Engineer: The target is a TF-B3 domain-containing protein from Ficus carica.

Target sequence: MSLILSSKALTGNDLKERFTVPTMWLDENWPEIGYNCKIELKVVHQVTMDIDKCYKFVLSTRDGTYKKPVFECKGWQQFVKDNDLHVDDVVYFGKKEGQNHYTIMVERKYV

Starting antibody Fv: VH: EVQLVESGGGLVQPGGSLRLSCAASGFTFSGSVMNWVRQAPGKGLEWVGFIFTTEYGATTEYSTSVKGRFTISRDNSKNTLYLQMNSLRAEDTAVYYCARFAPGPALRFWGQGTLVTVSS VL: DIQMTQSPSSLSASVGDRVTITCRASSSVNNLHWYQQKPGKAPKLLIYDASKLQSGVPSRFSGSGSGTDYTLTISSLQPEDFATYYCQQSNYFPFTFGQGTKLEIK

Structure prediction before any mutation:
Amino acid sequence: MSLILSSKALTGNDLKERFTVPTMWLDENWPEIGYNCKIELKVVHQVTMDIDKCYKFVLSTRDGTYKKPVFECKGWQQFVKDNDLHVDDVVYFGKKEGQNHYTIMVERKYV
Amino acid sequence: EVQLVESGGGLVQPGGSLRLSCAASGFTFSGSVMNWVRQAPGKGLEWVGFIFTTEYGATTEYSTSVKGRFTISRDNSKNTLYLQMNSLRAEDTAVYYCARFAPGPALRFWGQGTLVTVSS
Amino acid sequence: DIQMTQSPSSLSASVGDRVTITCRASSSVNNLHWYQQKPGKAPKLLIYDASKLQSGVPSRFSGSGSGTDYTLTISSLQPEDFATYYCQQSNYFPFTFGQGTKLEIK
């Protein structure tokens, strides 16, 4: 099981555009990020059985006026679509010790 | 209304086994992350572990005090959470609560608990 | 394991008092929650994510803090607030609770 780093309830903007990374997530378990920096994160969505689905989220600060990082649209929106995410669903990001990737899990508000 | 009702507690001797159940209603159990929390008499709260949804392989995590001895499982067709406790010790004596995230990793809903006493 | 240390361990106060309970984590956290527990009852969530008030909880309860230092404040103590209070972190496994603060009537 991954160490839970952060969770966030999804907003309408998270679903339509970029995912805004909450400032409270920026501790020693997330990559350090400078201005106008883009870092590709391998993010594993573990589904039932033995299938891992891998996404590439681009973590970006974009310019000096934005202090919160984002996951850019491309990888994030593919995850949103594949998983049929809705407002107020909660995403959990984690990192398994000794692996070079992050994990993502979703707790659905409604089923 | 959300309801969580624990059962299966009782007196058991050291080294024994016991299975607790938590019957759930008033919410979509299959979409919920479920937890066990215990409280020894006169003591504070201790997180025992959780189980995620079957969408994510029903992955579990445990506290170090119970890992290897306790197993959390779920049966979504019966809306029931389980705690299998093996190799019980006196320090496992506690009231055991089931609890639900909804949403976030805060424990928003709790059952009323079931008492497990491990004694000769 | 992250140790959560509450202060004070117990406290006597009168109805109408302002009460502050502190919680210190051994390492920086941000998923910090507060629970109330009355004798013979299950805990009840009061505050989640440091400062967010759970639905149905009176506004006299508030939470603040970040990093390692957190506080729960009851602005005007009511008779029903006499209970034990726990903080809890949910950033790192195992999730851990503070040892509790017992709030008694003076």

Analyst: Every structure and binding effect discussed here is predicted, and none is measured.

Engineer: Numbering each chain sequentially, the first step is heavy-chain T28L in CDR-H1, where threonine rests against target V111. What happens?

Analyst: Predicted affinity rises, and this becomes the running best. Leucine contacts target K109 and Y110 as well as V111. Heavy-chain G31 and V33 gain backbone hydrogen bonds to target R108 and E107, respectively, though some CDR-H2 and CDR-H3 contacts disappear. The longer nonpolar side chain probably helps seat CDR-H1 along the target's C-terminal stretch.

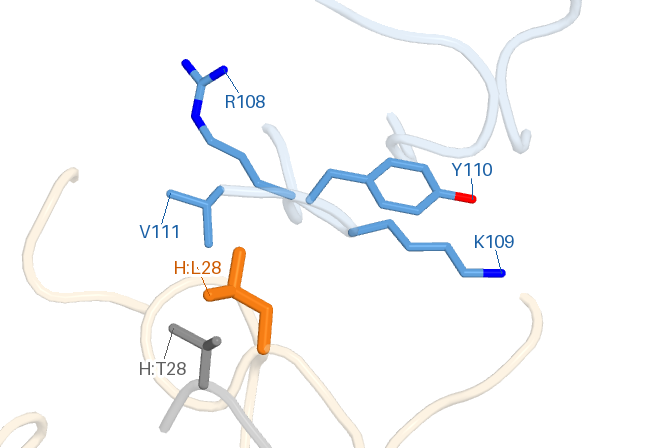
Heavy-chain T28L, with the old side chain gray, the new one orange, and target R108, K109, Y110 and V111 blue. Throughout, dashed lines are the polar contacts of just the one model drawn; the text counts only contacts that most of the models share.

Engineer: What about light-chain S90N in CDR-L3? The serine only grazes target L5.

Analyst: Predicted binding is about the same, so serine stays. Asparagine grazes target I4 instead, apparently trading one marginal contact for another.

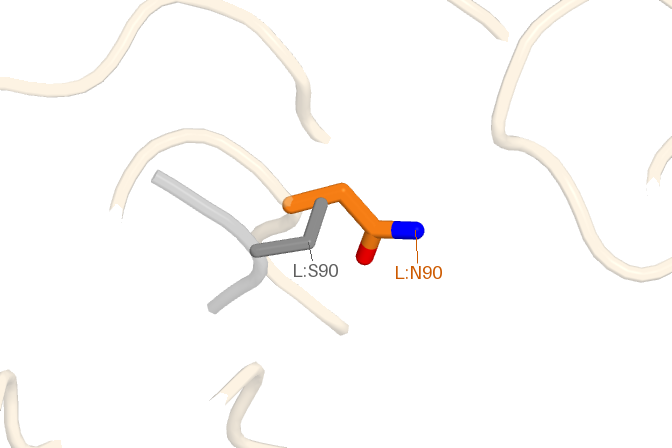
Light-chain S90N, with no target residue near enough to show.

Engineer: Heavy-chain L28 lies against target K109, Y110 and V111. How does its isomer fare in L28I?

Analyst: Predicted binding is weaker, and leucine is kept. Isoleucine manages only a faint contact with target K109. Like threonine, it branches right beside the backbone, so leucine's shape and reach seem to matter more than hydrophobicity alone.

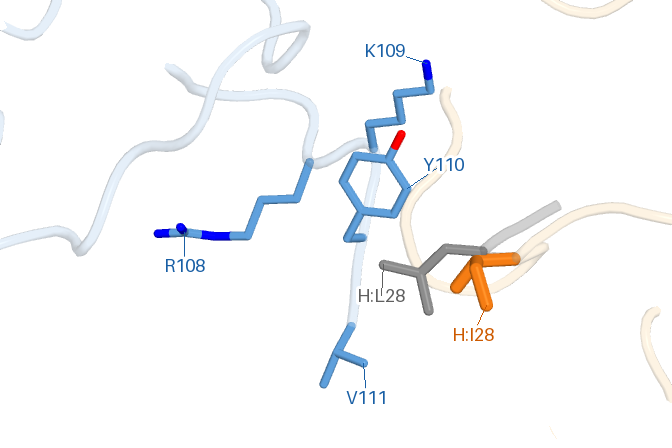
Heavy-chain L28I beside target R108 through V111.

Engineer: In CDR-L1, light-chain N31 hydrogen-bonds to the backbone of target L5. What does N31Y do?

Analyst: Predicted affinity holds steady, leaving the running best in place. Tyrosine contacts target S6 and M24 and hydrogen-bonds to target W25 and the S7 backbone, while light-chain D49 settles against target M24. These gains may only offset the lost bond and the cost of fitting a large ring.

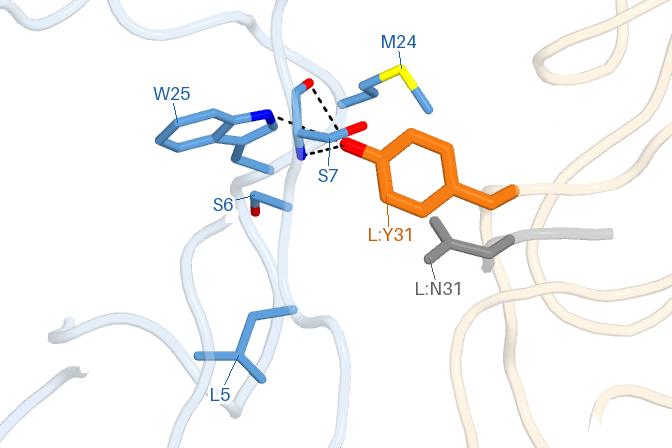
Light-chain N31Y with target L5, S6, S7, M24 and W25.

Engineer: And heavy-chain G104M in CDR-H3? The glycine backbone hydrogen-bonds to target Y92.

Analyst: This substitution is predicted to destabilize the complex and is dropped. Methionine lies against target V90 and Y92, but the hydrogen bond is gone. Glycine may permit a close approach or loop shape that the added packing cannot replace.

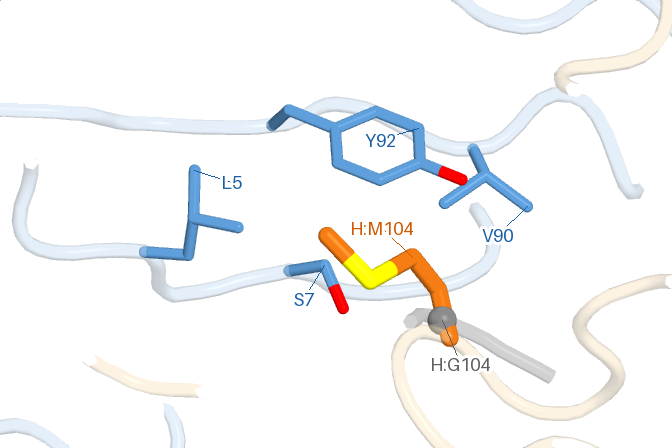
Heavy-chain G104M near target L5, S7, V90 and Y92.

Engineer: Heavy-chain E55 in CDR-H2 forms a salt bridge with target R108. What follows from E55Y?

Analyst: Predicted affinity falls, so glutamate remains. Tyrosine finds target H45 and V47, but a neutral ring cannot supply the charge that paired with arginine. That pairing appears to be worth more than the new contacts.

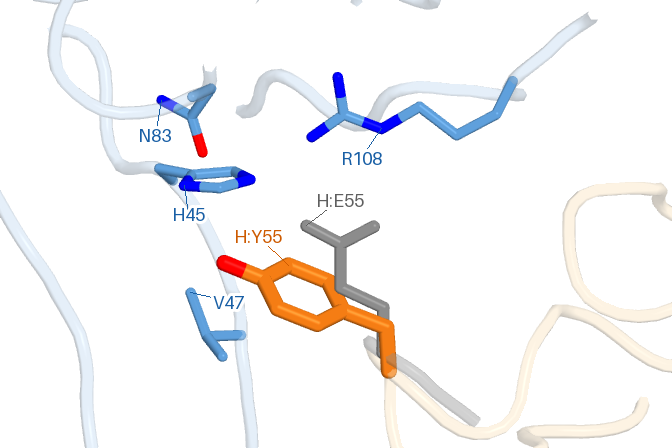
Heavy-chain E55Y with target H45, V47, N83 and R108.

Engineer: Light-chain N30Y replaces a CDR-L1 asparagine that hydrogen-bonds to target D27. How does it compare?

Analyst: Predicted binding is essentially unchanged, and asparagine stays. Tyrosine hydrogen-bonds to target S6 and leans on target M24 and W25, likely exchanging one interaction for others of similar total value.

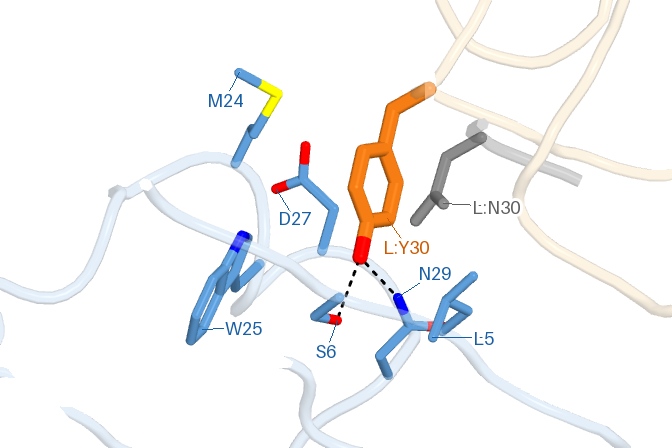
Light-chain N30Y near target S6, M24, W25 and D27.

Engineer: In CDR-H1, heavy-chain S32 just brushes target E107. What about S32Y?

Analyst: It is predicted to impair binding severely and is discarded. Tyrosine only skims target E107 and K109. Meanwhile, heavy-chain L28 loses target K109 and Y110, and heavy-chain G31 loses its backbone bond to target R108. The bulky ring seems to displace the loop from the target, so a residue with little contact need not have room to grow.

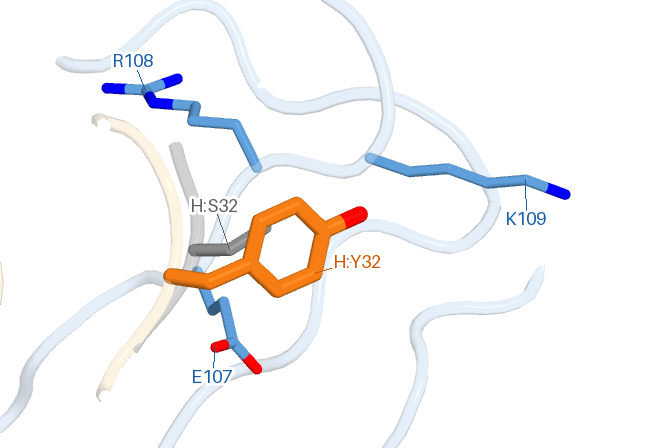
Heavy-chain S32Y beside target E107, R108 and K109.

Engineer: Its neighbor, heavy-chain V33, rests on target E107 and hydrogen-bonds to it through the valine backbone. What does V33F give?

Analyst: Predicted binding is stronger, and the substitution joins heavy-chain T28L in the running best. Phenylalanine keeps both interactions and also reaches target Y92. Heavy-chain P103 and P105 gain contacts with target V90 and I4, and the heavy-chain G104 backbone bonds to target S7. Heavy-chain Y56 loses its packing against target V106, as does light-chain F93 against target L3. The ring plausibly fills space beside the target's tyrosine without disturbing the backbone bond.

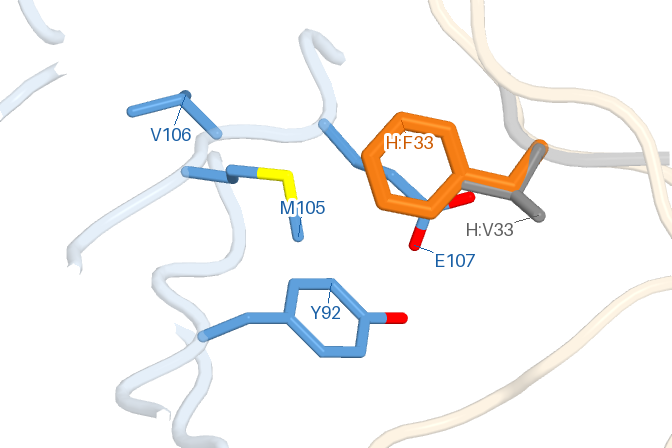
Heavy-chain V33F with target Y92, M105, V106 and E107.

Engineer: Light-chain S28 in CDR-L1 hardly reaches target E28. Does S28Y change anything?

Analyst: Predicted affinity stays level, so it is not carried forward. Tyrosine meets target N29. Elsewhere, heavy-chain contacts with target T48 and Y92 appear while others with target V90, S7 and I4 vanish, and these shifts may cancel.

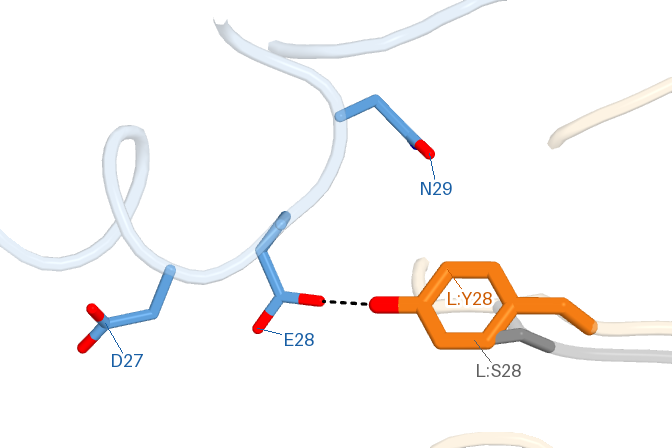
Light-chain S28Y near target D27, E28 and N29.

Engineer: In CDR-L3, light-chain F93 sits against target S2 and I4. How does F93I do?

Analyst: The predicted effect is neutral, and phenylalanine stays. The ring's packing gives way to a backbone-to-backbone hydrogen bond with target S2, suggesting that an aromatic side chain is dispensable here.

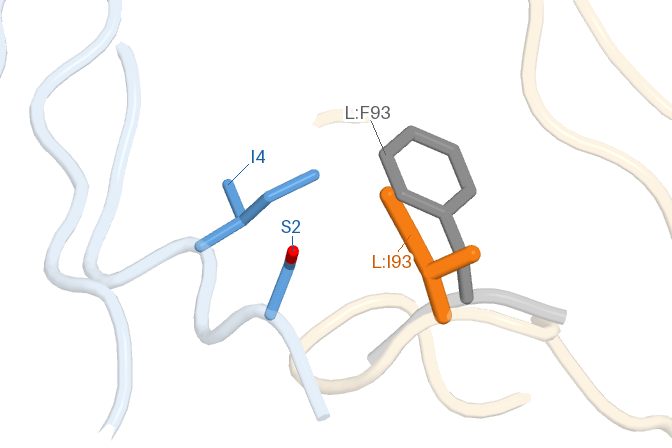
Light-chain F93I beside target S2 and I4.

Engineer: Next to it, light-chain Y92 contacts target M1 and L3. And Y92L?

Analyst: Predicted binding is comparable, so the running best stands. Leucine rests on target S2 instead. The target's N-terminal end may be adaptable enough to accept either side chain.

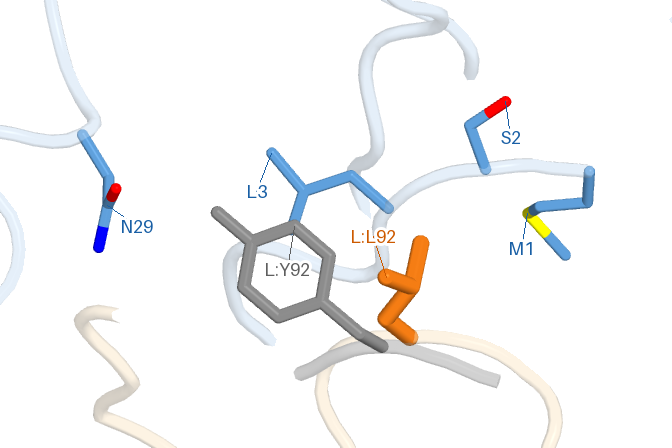
Light-chain Y92L with target M1, S2, L3 and N29.

Engineer: Heavy-chain Y56 in CDR-H2 nestles against target H45, Q46 and M105, and hydrogen-bonds to target H45 and the V106 backbone. What happens with Y56G?

Analyst: It is predicted to diminish binding, so tyrosine is retained. Glycine keeps only a glancing contact with target Q46. Heavy-chain F33 picks up target V106, but CDR-H3 loses contacts with target V90, S7 and I4. Removing the side chain likely takes away an anchor that supplies both packing and polar bonds.

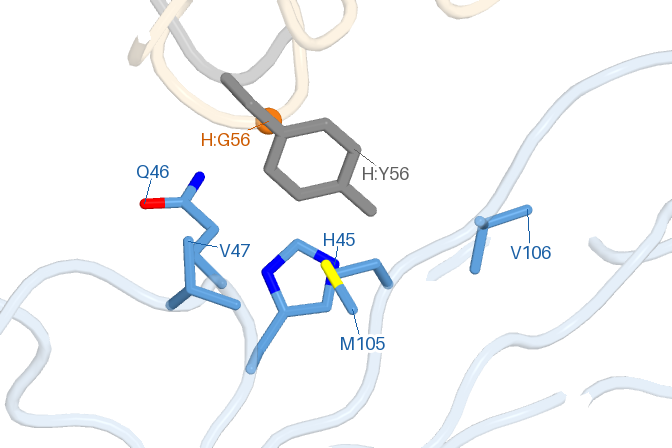
Heavy-chain Y56G near target H45, Q46, M105 and V106.

Engineer: Light-chain D49 in CDR-L2 makes only slight contact with target M24. What about D49W?

Analyst: Predicted affinity is much the same, and aspartate stays. Tryptophan lies against target S7 and M24. The contacts do not explain why that extra packing brings no gain.

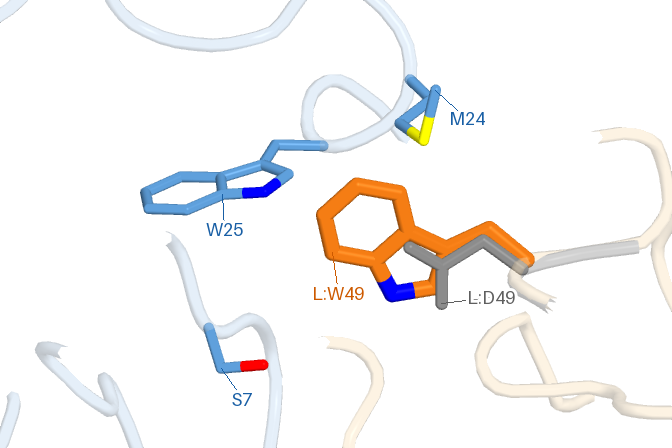
Light-chain D49W with target S7, M24 and W25.

Engineer: Light-chain S28D puts an acid where serine brushes target E28. What is the result?

Analyst: The complex is predicted to be about as stable as before, so serine remains. Aspartate contacts target E28, bringing two negative charges close. Water may screen their repulsion at this edge of the interface.

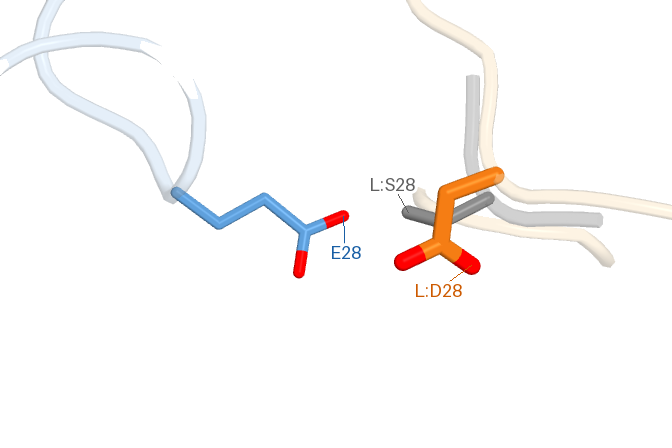
Light-chain S28D beside target E28.

Engineer: Heavy-chain F52 in CDR-H2 leans on target M105. What does adding a hydroxyl through F52Y do?

Analyst: Predicted binding holds level, and the substitution is not kept. Tyrosine makes the same contact, so the shared ring probably does the work.

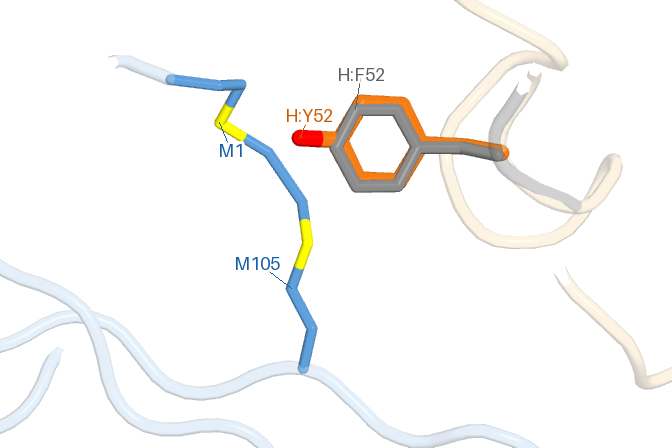
Heavy-chain F52Y near target M1 and M105.

Engineer: In CDR-H1, heavy-chain G31 shares a backbone-to-backbone hydrogen bond with target R108. How does G31M fare?

Analyst: Predicted affinity falls, and glycine stays. Methionine rests against target R108, but the bond disappears. Heavy-chain L28 also loses target R108 and K109, and heavy-chain P103 loses target V90. Glycine likely lets the two backbones meet in a way that methionine disrupts.

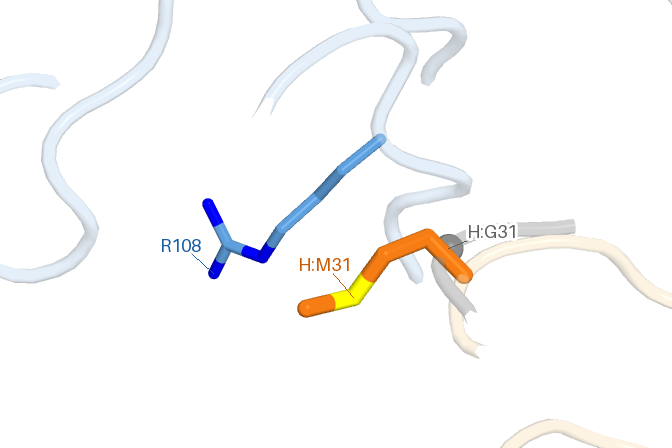
Heavy-chain G31M beside target R108.

Engineer: What about heavy-chain Y56N? It puts an amide in place of the ring that engages target H45, Q46, M105 and the V106 backbone.

Analyst: Predicted binding is weaker, so tyrosine remains. Asparagine preserves both hydrogen bonds and the contact with target M105, but no longer packs against target H45 or Q46. Heavy-chain F33 gains target V106, while CDR-H3 loses target V90 and S7. Together with the glycine result, this suggests that the ring's broad surface matters beyond its hydrogen bonds.

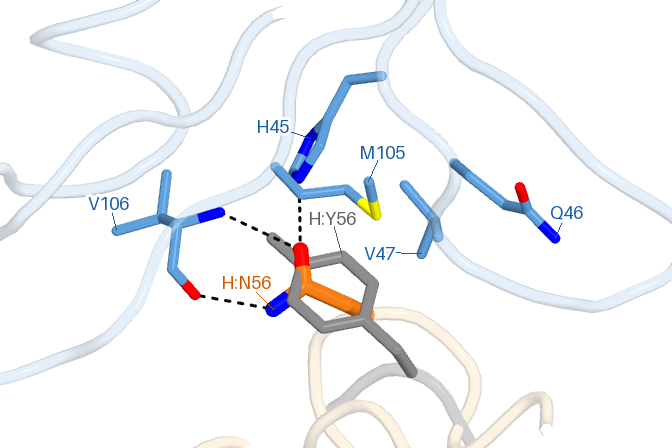
Heavy-chain Y56N with target H45, Q46, M105 and V106.

Engineer: Which design is best overall?

Analyst: The one carrying heavy-chain T28L+V33F. Its predicted binding is far stronger than the starting design's, and its interface is modelled with confidence.

Final sequence: VH: EVQLVESGGGLVQPGGSLRLSCAASGFLFSGSFMNWVRQAPGKGLEWVGFIFTTEYGATTEYSTSVKGRFTISRDNSKNTLYLQMNSLRAEDTAVYYCARFAPGPALRFWGQGTLVTVSS VL: DIQMTQSPSSLSASVGDRVTITCRASSSVNNLHWYQQKPGKAPKLLIYDASKLQSGVPSRFSGSGSGTDYTLTISSLQPEDFATYYCQQSNYFPFTFGQGTKLEIK

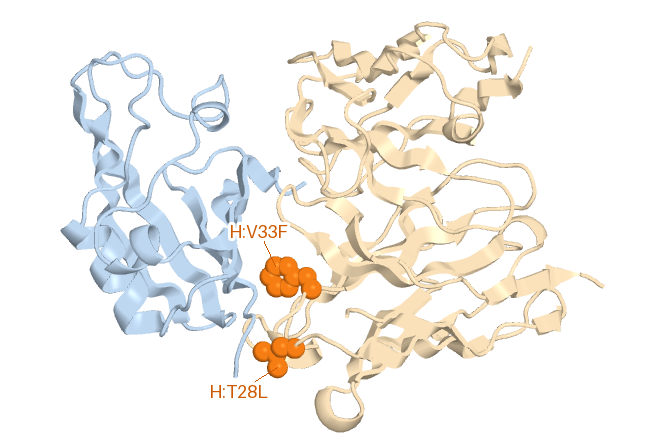
The whole final complex, with the target pale blue, the binder pale orange and the heavy-chain T28L+V33F side chains as orange spheres.

Engineer: What does this target want from a binder?

Analyst: The predictions favor a CDR-H1 fitted closely to target E107 through V111. In the heavy chain, that means leucine at 28 for reach, glycine at 31 for backbone pairing, a small residue such as serine at 32, and phenylalanine at 33 against target Y92. They also favor heavy-chain E55 for its charge opposite target R108, heavy-chain Y56 for its ring and hydrogen bonds around target H45, and glycine at heavy-chain 104.

They disfavor bulk at heavy-chain 31, 32 and 104, branching beside the backbone at 28, trading the acid at 55 for a neutral ring, and shrinking 56. The light chain contacts the target's N-terminal residues and the region around target D27, but every substitution tried there leaves predicted affinity about the same, even when a larger ring adds contacts.